# Substitutions in a nanobody designed against ribonuclease VapC

The starting design was a 116-residue nanobody (VHH) modelled against a largely helical surface of ribonuclease VapC.

Target sequence: MSAAQFLIYTSALARFLRGDAGQYGWDRAAAAGLIATCPVTELEFFYSARSAEDRARGIEDMRLLFGRVPVDDRACDRAWRVQELLTRKGQHRSAGAVDLVVAATAELQGLTLLHRGRDFDCIAAVTGQPLQWYGADPGK

Starting nanobody sequence: QLQLVESGGGLVQAGGSLRLSCTASGSIKIMGWFRQGPGKEREFVAYILRSGRYKYYADSVKGRFTISRDNAKNTLYLQMNSLKSEDTAVYYCAAKLGISSEYAVWGKGTRVTVSS

Co-folded model of the target and the binder:
Amino acid sequence: MSAAQFLIYTSALARFLRGDAGQYGWDRAAAAGLIATCPVTELEFFYSARSAEDRARGIEDMRLLFGRVPVDDRACDRAWRVQELLTRKGQHRSAGAVDLVVAATAELQGLTLLHRGRDFDCIAAVTGQPLQWYGADPGK
Amino acid sequence: QLQLVESGGGLVQAGGSLRLSCTASGSIKIMGWFRQGPGKEREFVAYILRSGRYKYYADSVKGRFTISRDNAKNTLYLQMNSLKSEDTAVYYCAAKLGISSEYAVWGKGTRVTVSS
């Protein structure tokens, strides 16, 4: 149903909306319908809204720029399993609950996670899911 | 029905500036500018969301052109600075419902000629 290829996470979303998306081609990707949000990312982003009016304008922009994918019914179970796998490696404190649910949503929907957080590296190491850093490659 | 009317076109010397306007008959979520030069296909110039916060520009005009809008007047603007001969075109205002949809409503265009 969705044409999206990327699920954008909160810190990358904040950067996109600040207007630096064109620097890395993400404004073109959004225009092509390739980028989606999910409800958990949206809740986290709007925690910082300055007023009801600011929130309403942000919601309109978000709906105009991005597709939207649901949190899969299985996302919490998958997040639970991933936390178990991380715990076996002593890495469970490297990934928060929201990170785990968003990563599970991306994995179950077959989307590449578009992010700016090191938290997702440990998750991908156990799941094998594709990740894409939003901006300039920090490892180069 | 929704109508778009452009104005502000004219003759201007290279390096000069010109401001285009587009008045809409109603409030529109996504508005943009396109242009068609002599013997060329119509090409995208810029768009802006209703909030005015998010704007996107074609590479050929980035840094020289500024899109803006006044929602109280239902008017879209294109400020064109540092004009070049390749900017000579008929400029069209256009509107669409969502980022993935086609532009559905078009103005009749306003001609911009950049002379050396």

All structures and effects on binding were computed rather than measured. Residues are numbered sequentially along each chain, not by an antibody scheme.

Binder Lys29, Ile30, Leu49 and Ile99 gathered around target Leu64, while binder Leu49, Tyr54 and Ile99 covered target Leu65. Binder Arg50, Arg53 and Asp59 formed salt bridges with target Glu60, Asp54 and Arg28, respectively. Each step made one binder substitution in the running best, which was initially the starting design and changed only when a substitution was carried forward.

## Step 1: Tyr56Gln

Binder Tyr56 lay against target Asp27 and Arg28 and hydrogen-bonded to the latter. Due to Tyr56Gln, the predicted interaction was reinforced, and the substitution was carried forward. Gln56 stayed against target Asp27 and hydrogen-bonded to the backbone of target Gly19 and Gly22, while binder Tyr54 gained contact with target Leu17. The flexible amide probably reached backbone groups that the rigid ring could not.

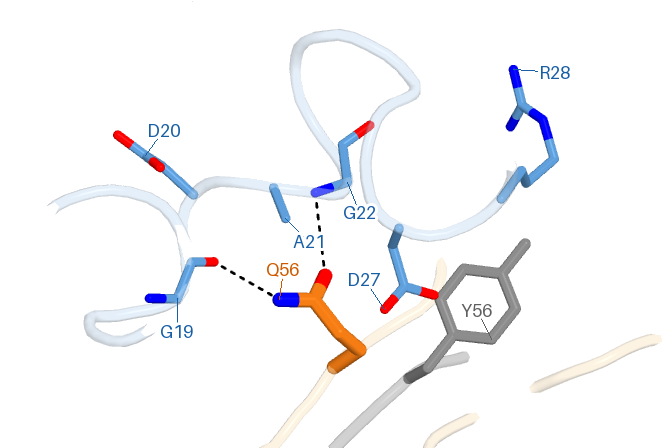
Tyr56Gln, with the old side chain gray, the new one orange and target residues, including Gly19, Gly22, Asp27 and Arg28, blue. Here and below, any dashes link polar atoms that lie close in one sampled model; the text goes by what most predictions agree on, which may be fewer bonds.

## Step 2: Ile99Leu

Binder Ile99 nestled against target Ala31, Leu64 and Leu65. The computed effect of Ile99Leu was unfavorable for binding. Leu99 touched target Ala30, Ala31 and Leu65 but no longer packed against Leu64. Because the isomers are similarly hydrophobic, the branching of isoleucine probably fitted this surface better.

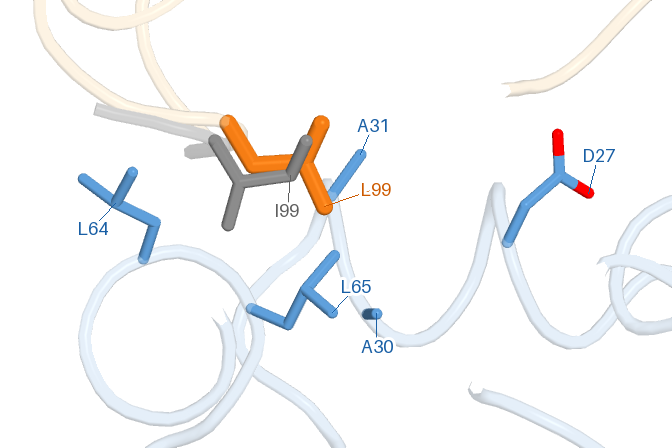
Ile99Leu beside target Ala30, Ala31, Leu64 and Leu65.

## Step 3: Tyr54Phe

Binder Tyr54 rested on target Phe16, Leu17 and Leu65 and hydrogen-bonded to target Asp27. Relative to the running best, Tyr54Phe was predicted to disfavor complex formation. Phe54 kept the hydrophobic contacts but lacked the hydrogen bond, suggesting that the hydroxyl usefully tied the ring to the polar edge of the patch.

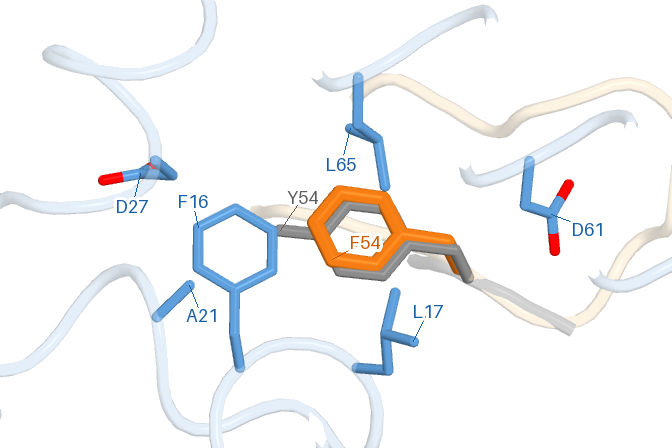
Tyr54Phe beside target Phe16, Leu17, Asp27 and Leu65.

## Step 4: Leu49Phe

Binder Leu49 sat against target Asp61, Leu64 and Leu65. The Leu49Phe change was roughly neutral for predicted binding, and leucine was retained. Phe49 met the same residues, and binder Ser51 gained contact with target Arg57. The site apparently accepted a larger nonpolar group without profiting from it.

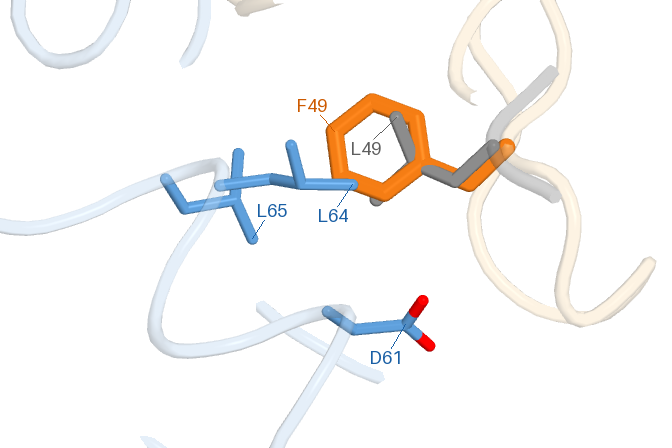
Leu49Phe with target Asp61, Leu64 and Leu65.

## Step 5: Tyr54Ile

Binder Tyr54 linked target Phe16, Leu17 and Leu65, under its ring, to target Asp27. The Tyr54Ile variant's predicted engagement with the target faded sharply. No reliable pose emerged, so new contacts could not be assigned. Given the milder loss with phenylalanine, the aromatic ring probably mattered in addition to the hydroxyl.

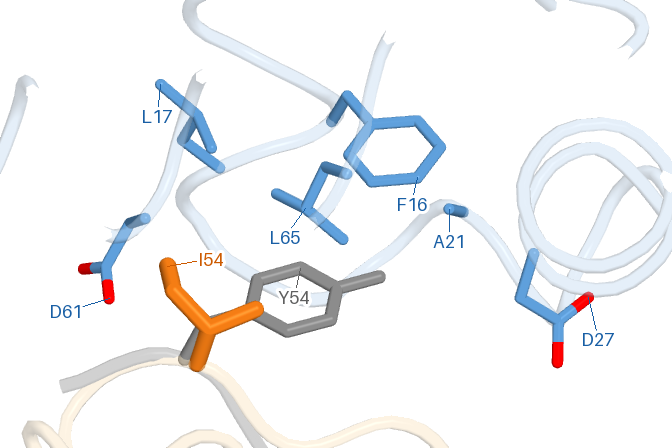
Tyr54Ile with target Phe16, Leu17, Asp27 and Leu65.

## Step 6: Arg53Glu

Binder Arg53 formed a salt bridge with target Asp54 and lay along target Arg57. Due to Arg53Glu, the modelled interaction was severely undermined. The nanobody could not be placed with confidence. Charge reversal presumably turned attraction to target Asp54 into repulsion, which the nearby target arginine did not offset.

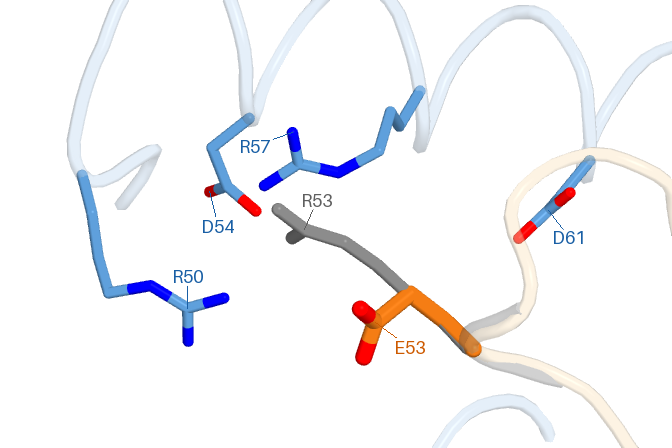
Arg53Glu near target Asp54, Arg57 and Asp61.

## Step 7: Ser51Arg

Binder Ser51 hydrogen-bonded to target Asp61. The predicted effect of Ser51Arg was strongly unfavorable for binding, and the variant's placement was uncertain. Although arginine can pair with aspartate, it may have been too bulky where serine approached the target helix closely.

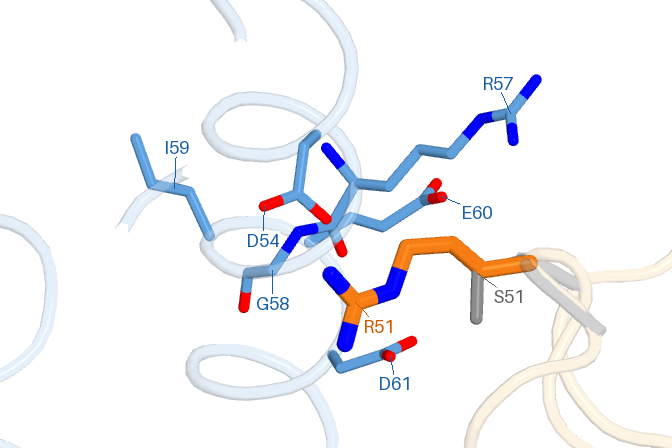
Ser51Arg laid onto the earlier design's pose, with target Arg57, Gly58, Glu60 and Asp61.

## Step 8: Ser100Asn

Binder Ser100 hydrogen-bonded to the backbone of target Ala31. Relative to the running best, Ser100Asn disfavored complex formation in the prediction. Asn100 only grazed target Ala31, Ala32 and Gly33. The longer side chain may have fitted less well beside this helix end.

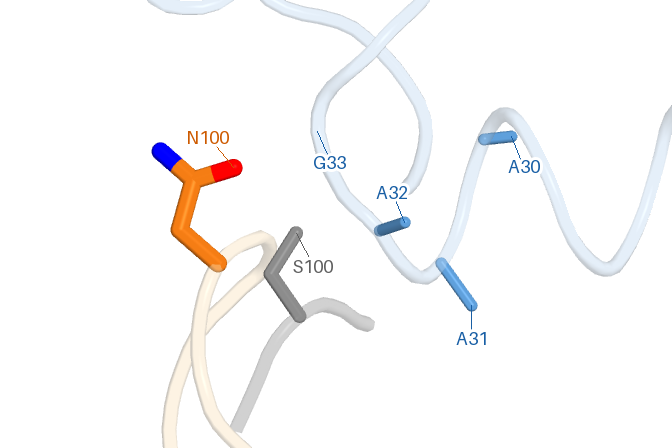
Ser100Asn beside target Ala30, Ala31, Ala32 and Gly33.

## Step 9: Lys29Leu

Binder Lys29 leaned on target Leu64. The Lys29Leu change greatly hurt predicted binding. Leu29 still met target Leu64, so the contacts did not explain the loss. One possibility is that the positive charge had complemented the acidic surface around target Glu60.

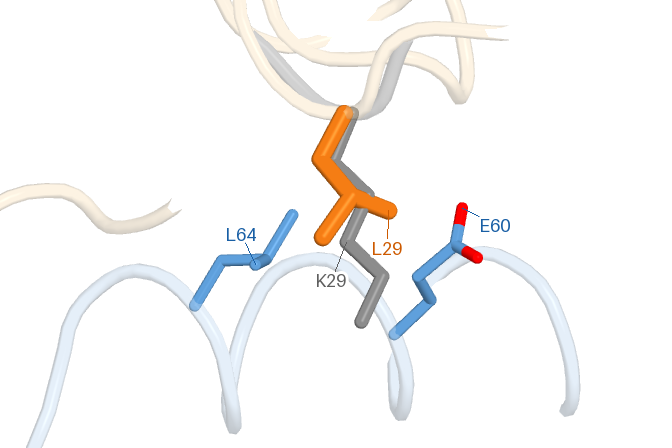
Lys29Leu with target Glu60 and Leu64.

## Step 10: Gly98Lys

Binder Gly98 had no consistent contact with the target. The Gly98Lys variant's engagement was predicted to intensify, and it became the running best. Lys98 lay against target Leu64, where its long aliphatic stem probably extended the nonpolar cover of that residue.

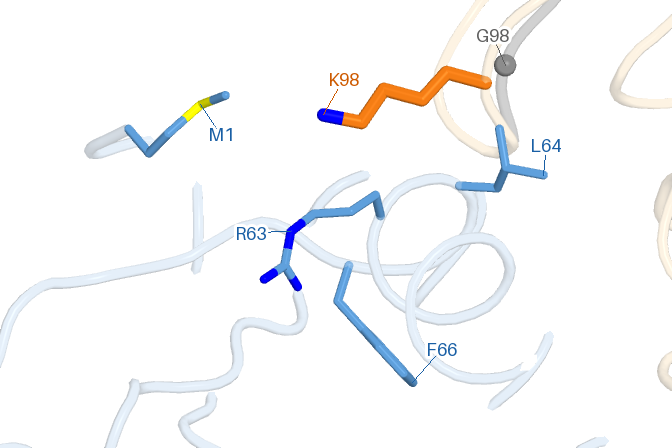
Gly98Lys near target Arg63, Leu64 and Phe66.

## Step 11: Ser100Gly

In the new running best, binder Ser100 only skimmed target Ala30 through Gly33. The modelled effect of Ser100Gly was unfavorable for binding. Gly100 made a main-chain hydrogen bond with the backbone of target Ala31, so contacts alone did not account for the result. Glycine may have made the binder loop too flexible.

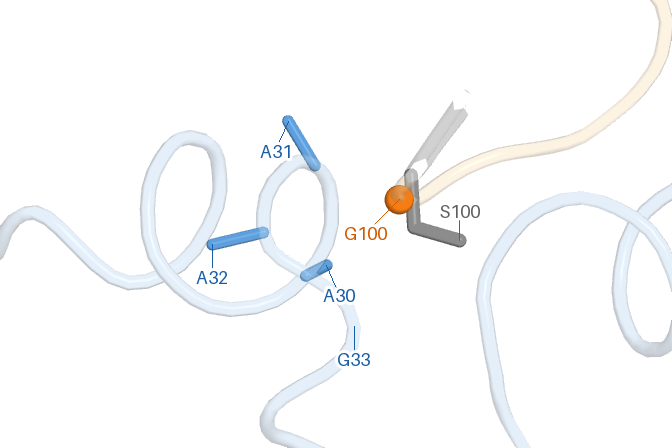
Ser100Gly with target Ala30, Ala31, Ala32 and Gly33.

## Step 12: Ser100Asp

Ser100Asp put a charge where binder Ser100 lightly brushed target Ala30 through Gly33. Relative to the running best, it was computed to disfavor complex formation. Asp100 settled against target Gly33 without a charged partner. Together with asparagine and glycine, this suggested a preference for a small, neutral side chain.

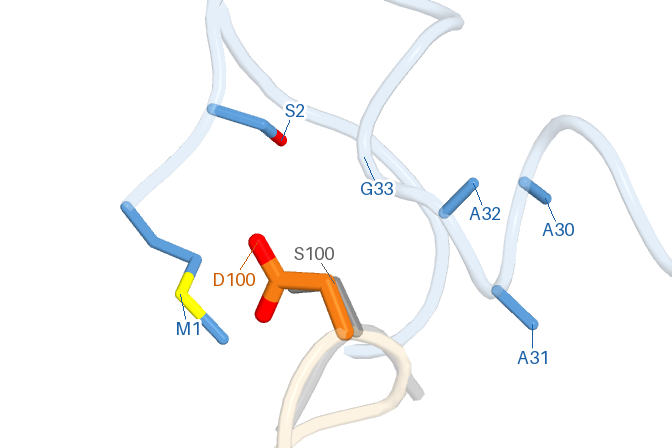
Ser100Asp near target Met1, Ser2 and Ala30 through Gly33.

## Step 13: Leu49Arg

Binder Leu49 occupied the surface formed by target Asp61, Leu64 and Leu65. The Leu49Arg change was predicted to hurt binding severely, and no dependable pose was obtained. Burying a charge against the target leucines probably cost more than any pairing with target Asp61 could repay.

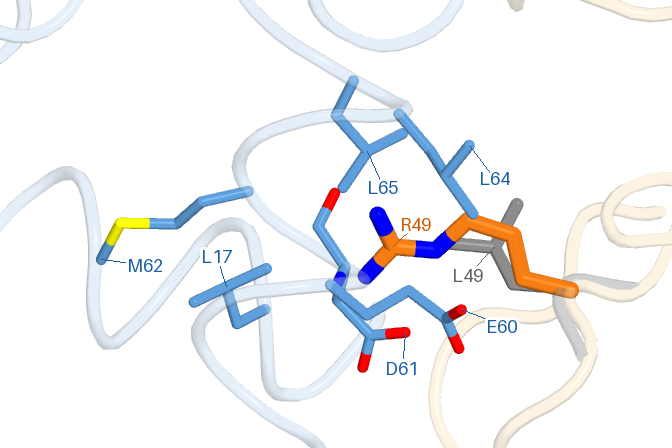
Leu49Arg laid onto the earlier design's pose, with target Asp61, Leu64 and Leu65.

## Step 14: Leu49Tyr

Leu49Tyr replaced the same binder leucine, which touched target Asp61, Leu64 and Leu65. The variant's computed engagement with the target faded steeply, and its binding geometry was unresolved. Because phenylalanine had been tolerated, albeit in an earlier running best, the hydroxyl was the likely cause, perhaps lacking room or a hydrogen-bond partner.

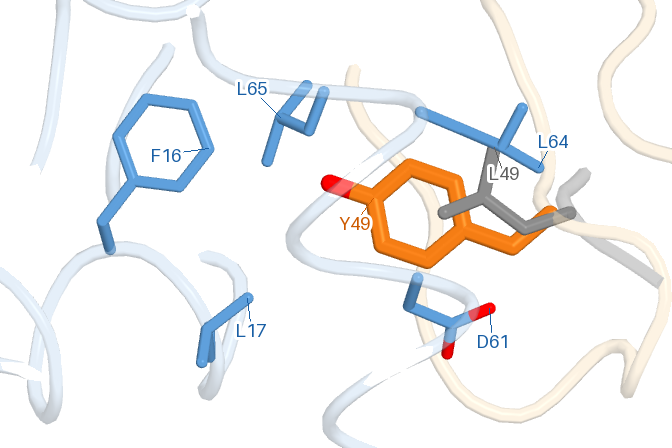
Leu49Tyr with target Phe16, Leu17, Asp61, Leu64 and Leu65.

## Step 15: Arg50Gly

Binder Arg50 formed a salt bridge with target Glu60. Due to Arg50Gly, the predicted interaction was greatly undermined. Gly50 scarcely reached target Glu60 and Leu64, and binder Ile99 lost a contact with target Ala30. Removal of the charge pair, possibly with a loosening of the loop, was the probable reason.

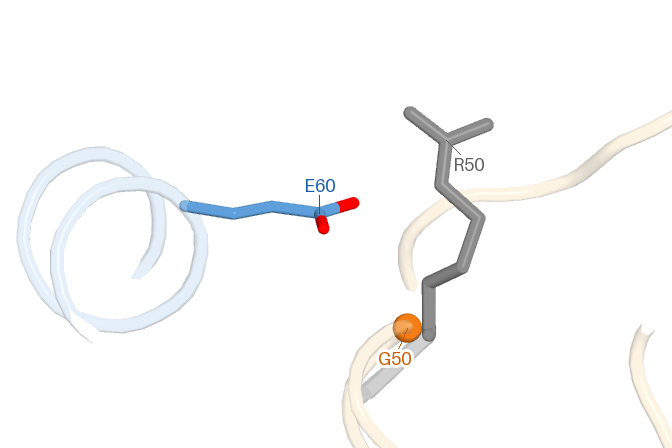
Arg50Gly opposite target Glu60.

## Step 16: Ser51Gly

Binder Ser51 touched target Arg57 and hydrogen-bonded to target Asp61. The expected effect of Ser51Gly was unfavorable for binding. The backbones of binder Gly51, Arg53 and Tyr54 now hydrogen-bonded to target Asp61, and binder Arg50 packed against target Glu60. However, binder Ile99 lost its contact with target Ala30 and its main-chain hydrogen bond with target Leu64. One loop may have settled closer at the expense of another.

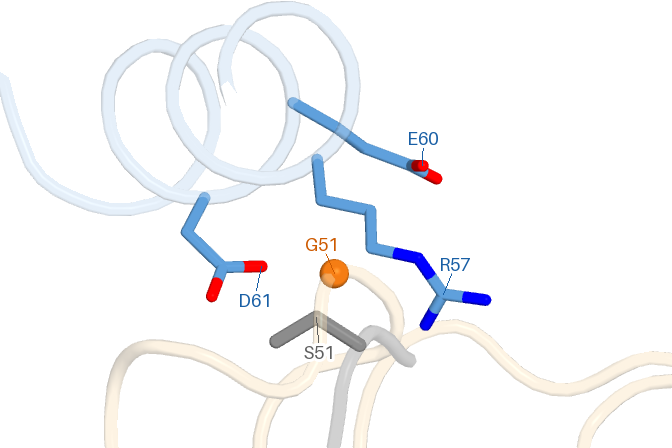
Ser51Gly beside target Arg57, Glu60 and Asp61.

## Step 17: Ile99Asn

Binder Ile99 contacted target Ala30, Ala31, Leu64 and Leu65, and its backbone hydrogen-bonded to that of Leu64. Relative to the running best, Ile99Asn was predicted to disfavor complex formation strongly. Asn99 kept the backbone bond but packed only against target Ala31 and Leu65. A polar amide probably suited this nonpolar surface even less than the differently shaped leucine had.

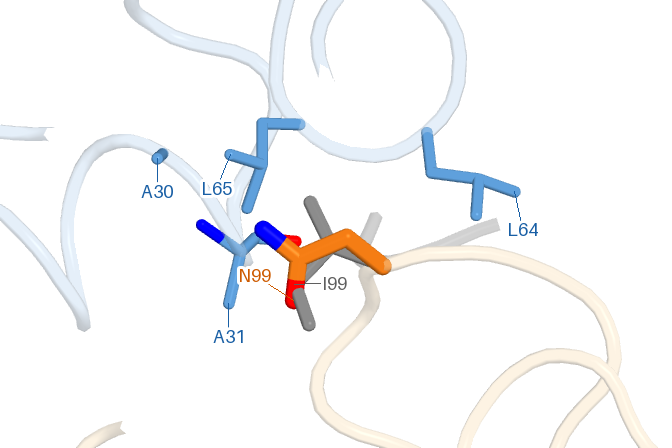
Ile99Asn with target Ala30, Ala31, Leu64 and Leu65.

## Step 18: Leu97Glu

Binder Leu97 made only glancing contact with target Leu64. The Leu97Glu change helped predicted binding and was carried forward. Glu97 remained just as peripheral, but binder Lys98 gained a hydrogen bond to the backbone of target Phe66. The benefit was probably indirect, perhaps arising from how the neighboring lysine was positioned.

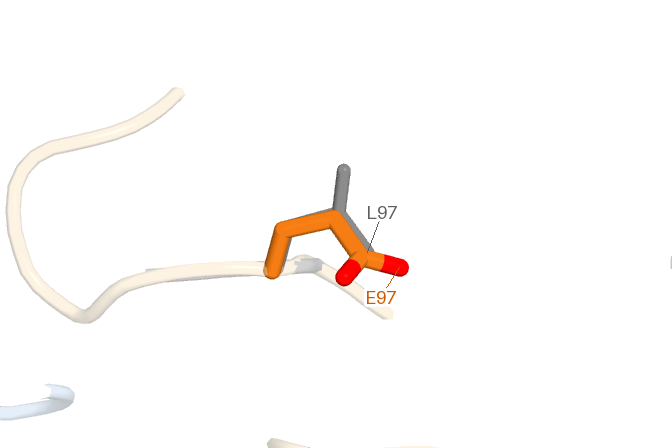
Leu97Glu, with no target residue near enough to be drawn.

## Tyr56Gln + Leu97Glu + Gly98Lys

The overall best design carried Tyr56Gln + Leu97Glu + Gly98Lys. It ranked far above the starting design in predicted binding, and its interface was modelled with confidence.

Final nanobody sequence: QLQLVESGGGLVQAGGSLRLSCTASGSIKIMGWFRQGPGKEREFVAYILRSGRYKQYADSVKGRFTISRDNAKNTLYLQMNSLKSEDTAVYYCAAKEKISSEYAVWGKGTRVTVSS

In this complex, binder Gln56 touched target Asp27 and hydrogen-bonded to the backbone of target Gly19. Binder Lys98 lay across target Leu64 and hydrogen-bonded to the backbone of target Arg63 and Phe66.

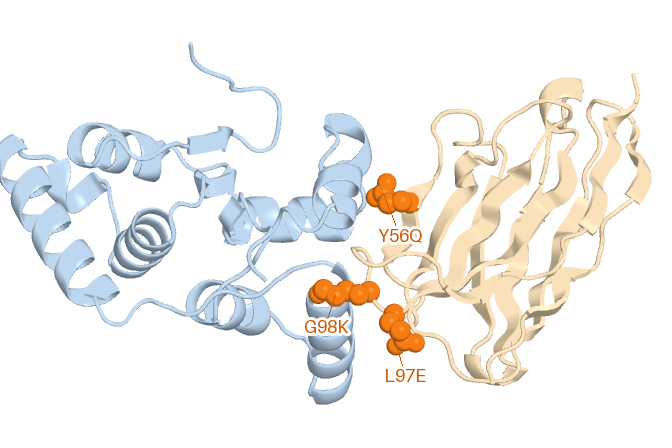
The final complex, with the target pale blue, the binder pale orange and the side chains that differ from the start as orange spheres.

## What the predictions favor against VapC

The predictions favored well-fitted nonpolar cover of target Leu64 and Leu65, supplied by isoleucine at binder position 99 and leucine or phenylalanine at 49. Binder position 54 preferred tyrosine, with its ring on target Phe16, Leu17 and Leu65 and its hydroxyl toward target Asp27. The acidic target residues Asp54, Glu60 and Asp61 were best met by binder Arg53, Arg50 and the compact Ser51, respectively. Around this core, the favored binder residues were Gln56 and Lys98, which reached target backbone, together with Lys29, Glu97 and Ser100, whose roles were less clear.

The predictions weighed most heavily against charged or polar groups at binder positions 49 and 99, loss of the ring at 54, bulk at 51, and removal of positive charge at 29, 50 or 53. Glycine was disfavored at binder positions 50, 51 and 100, even where it allowed new backbone hydrogen bonds.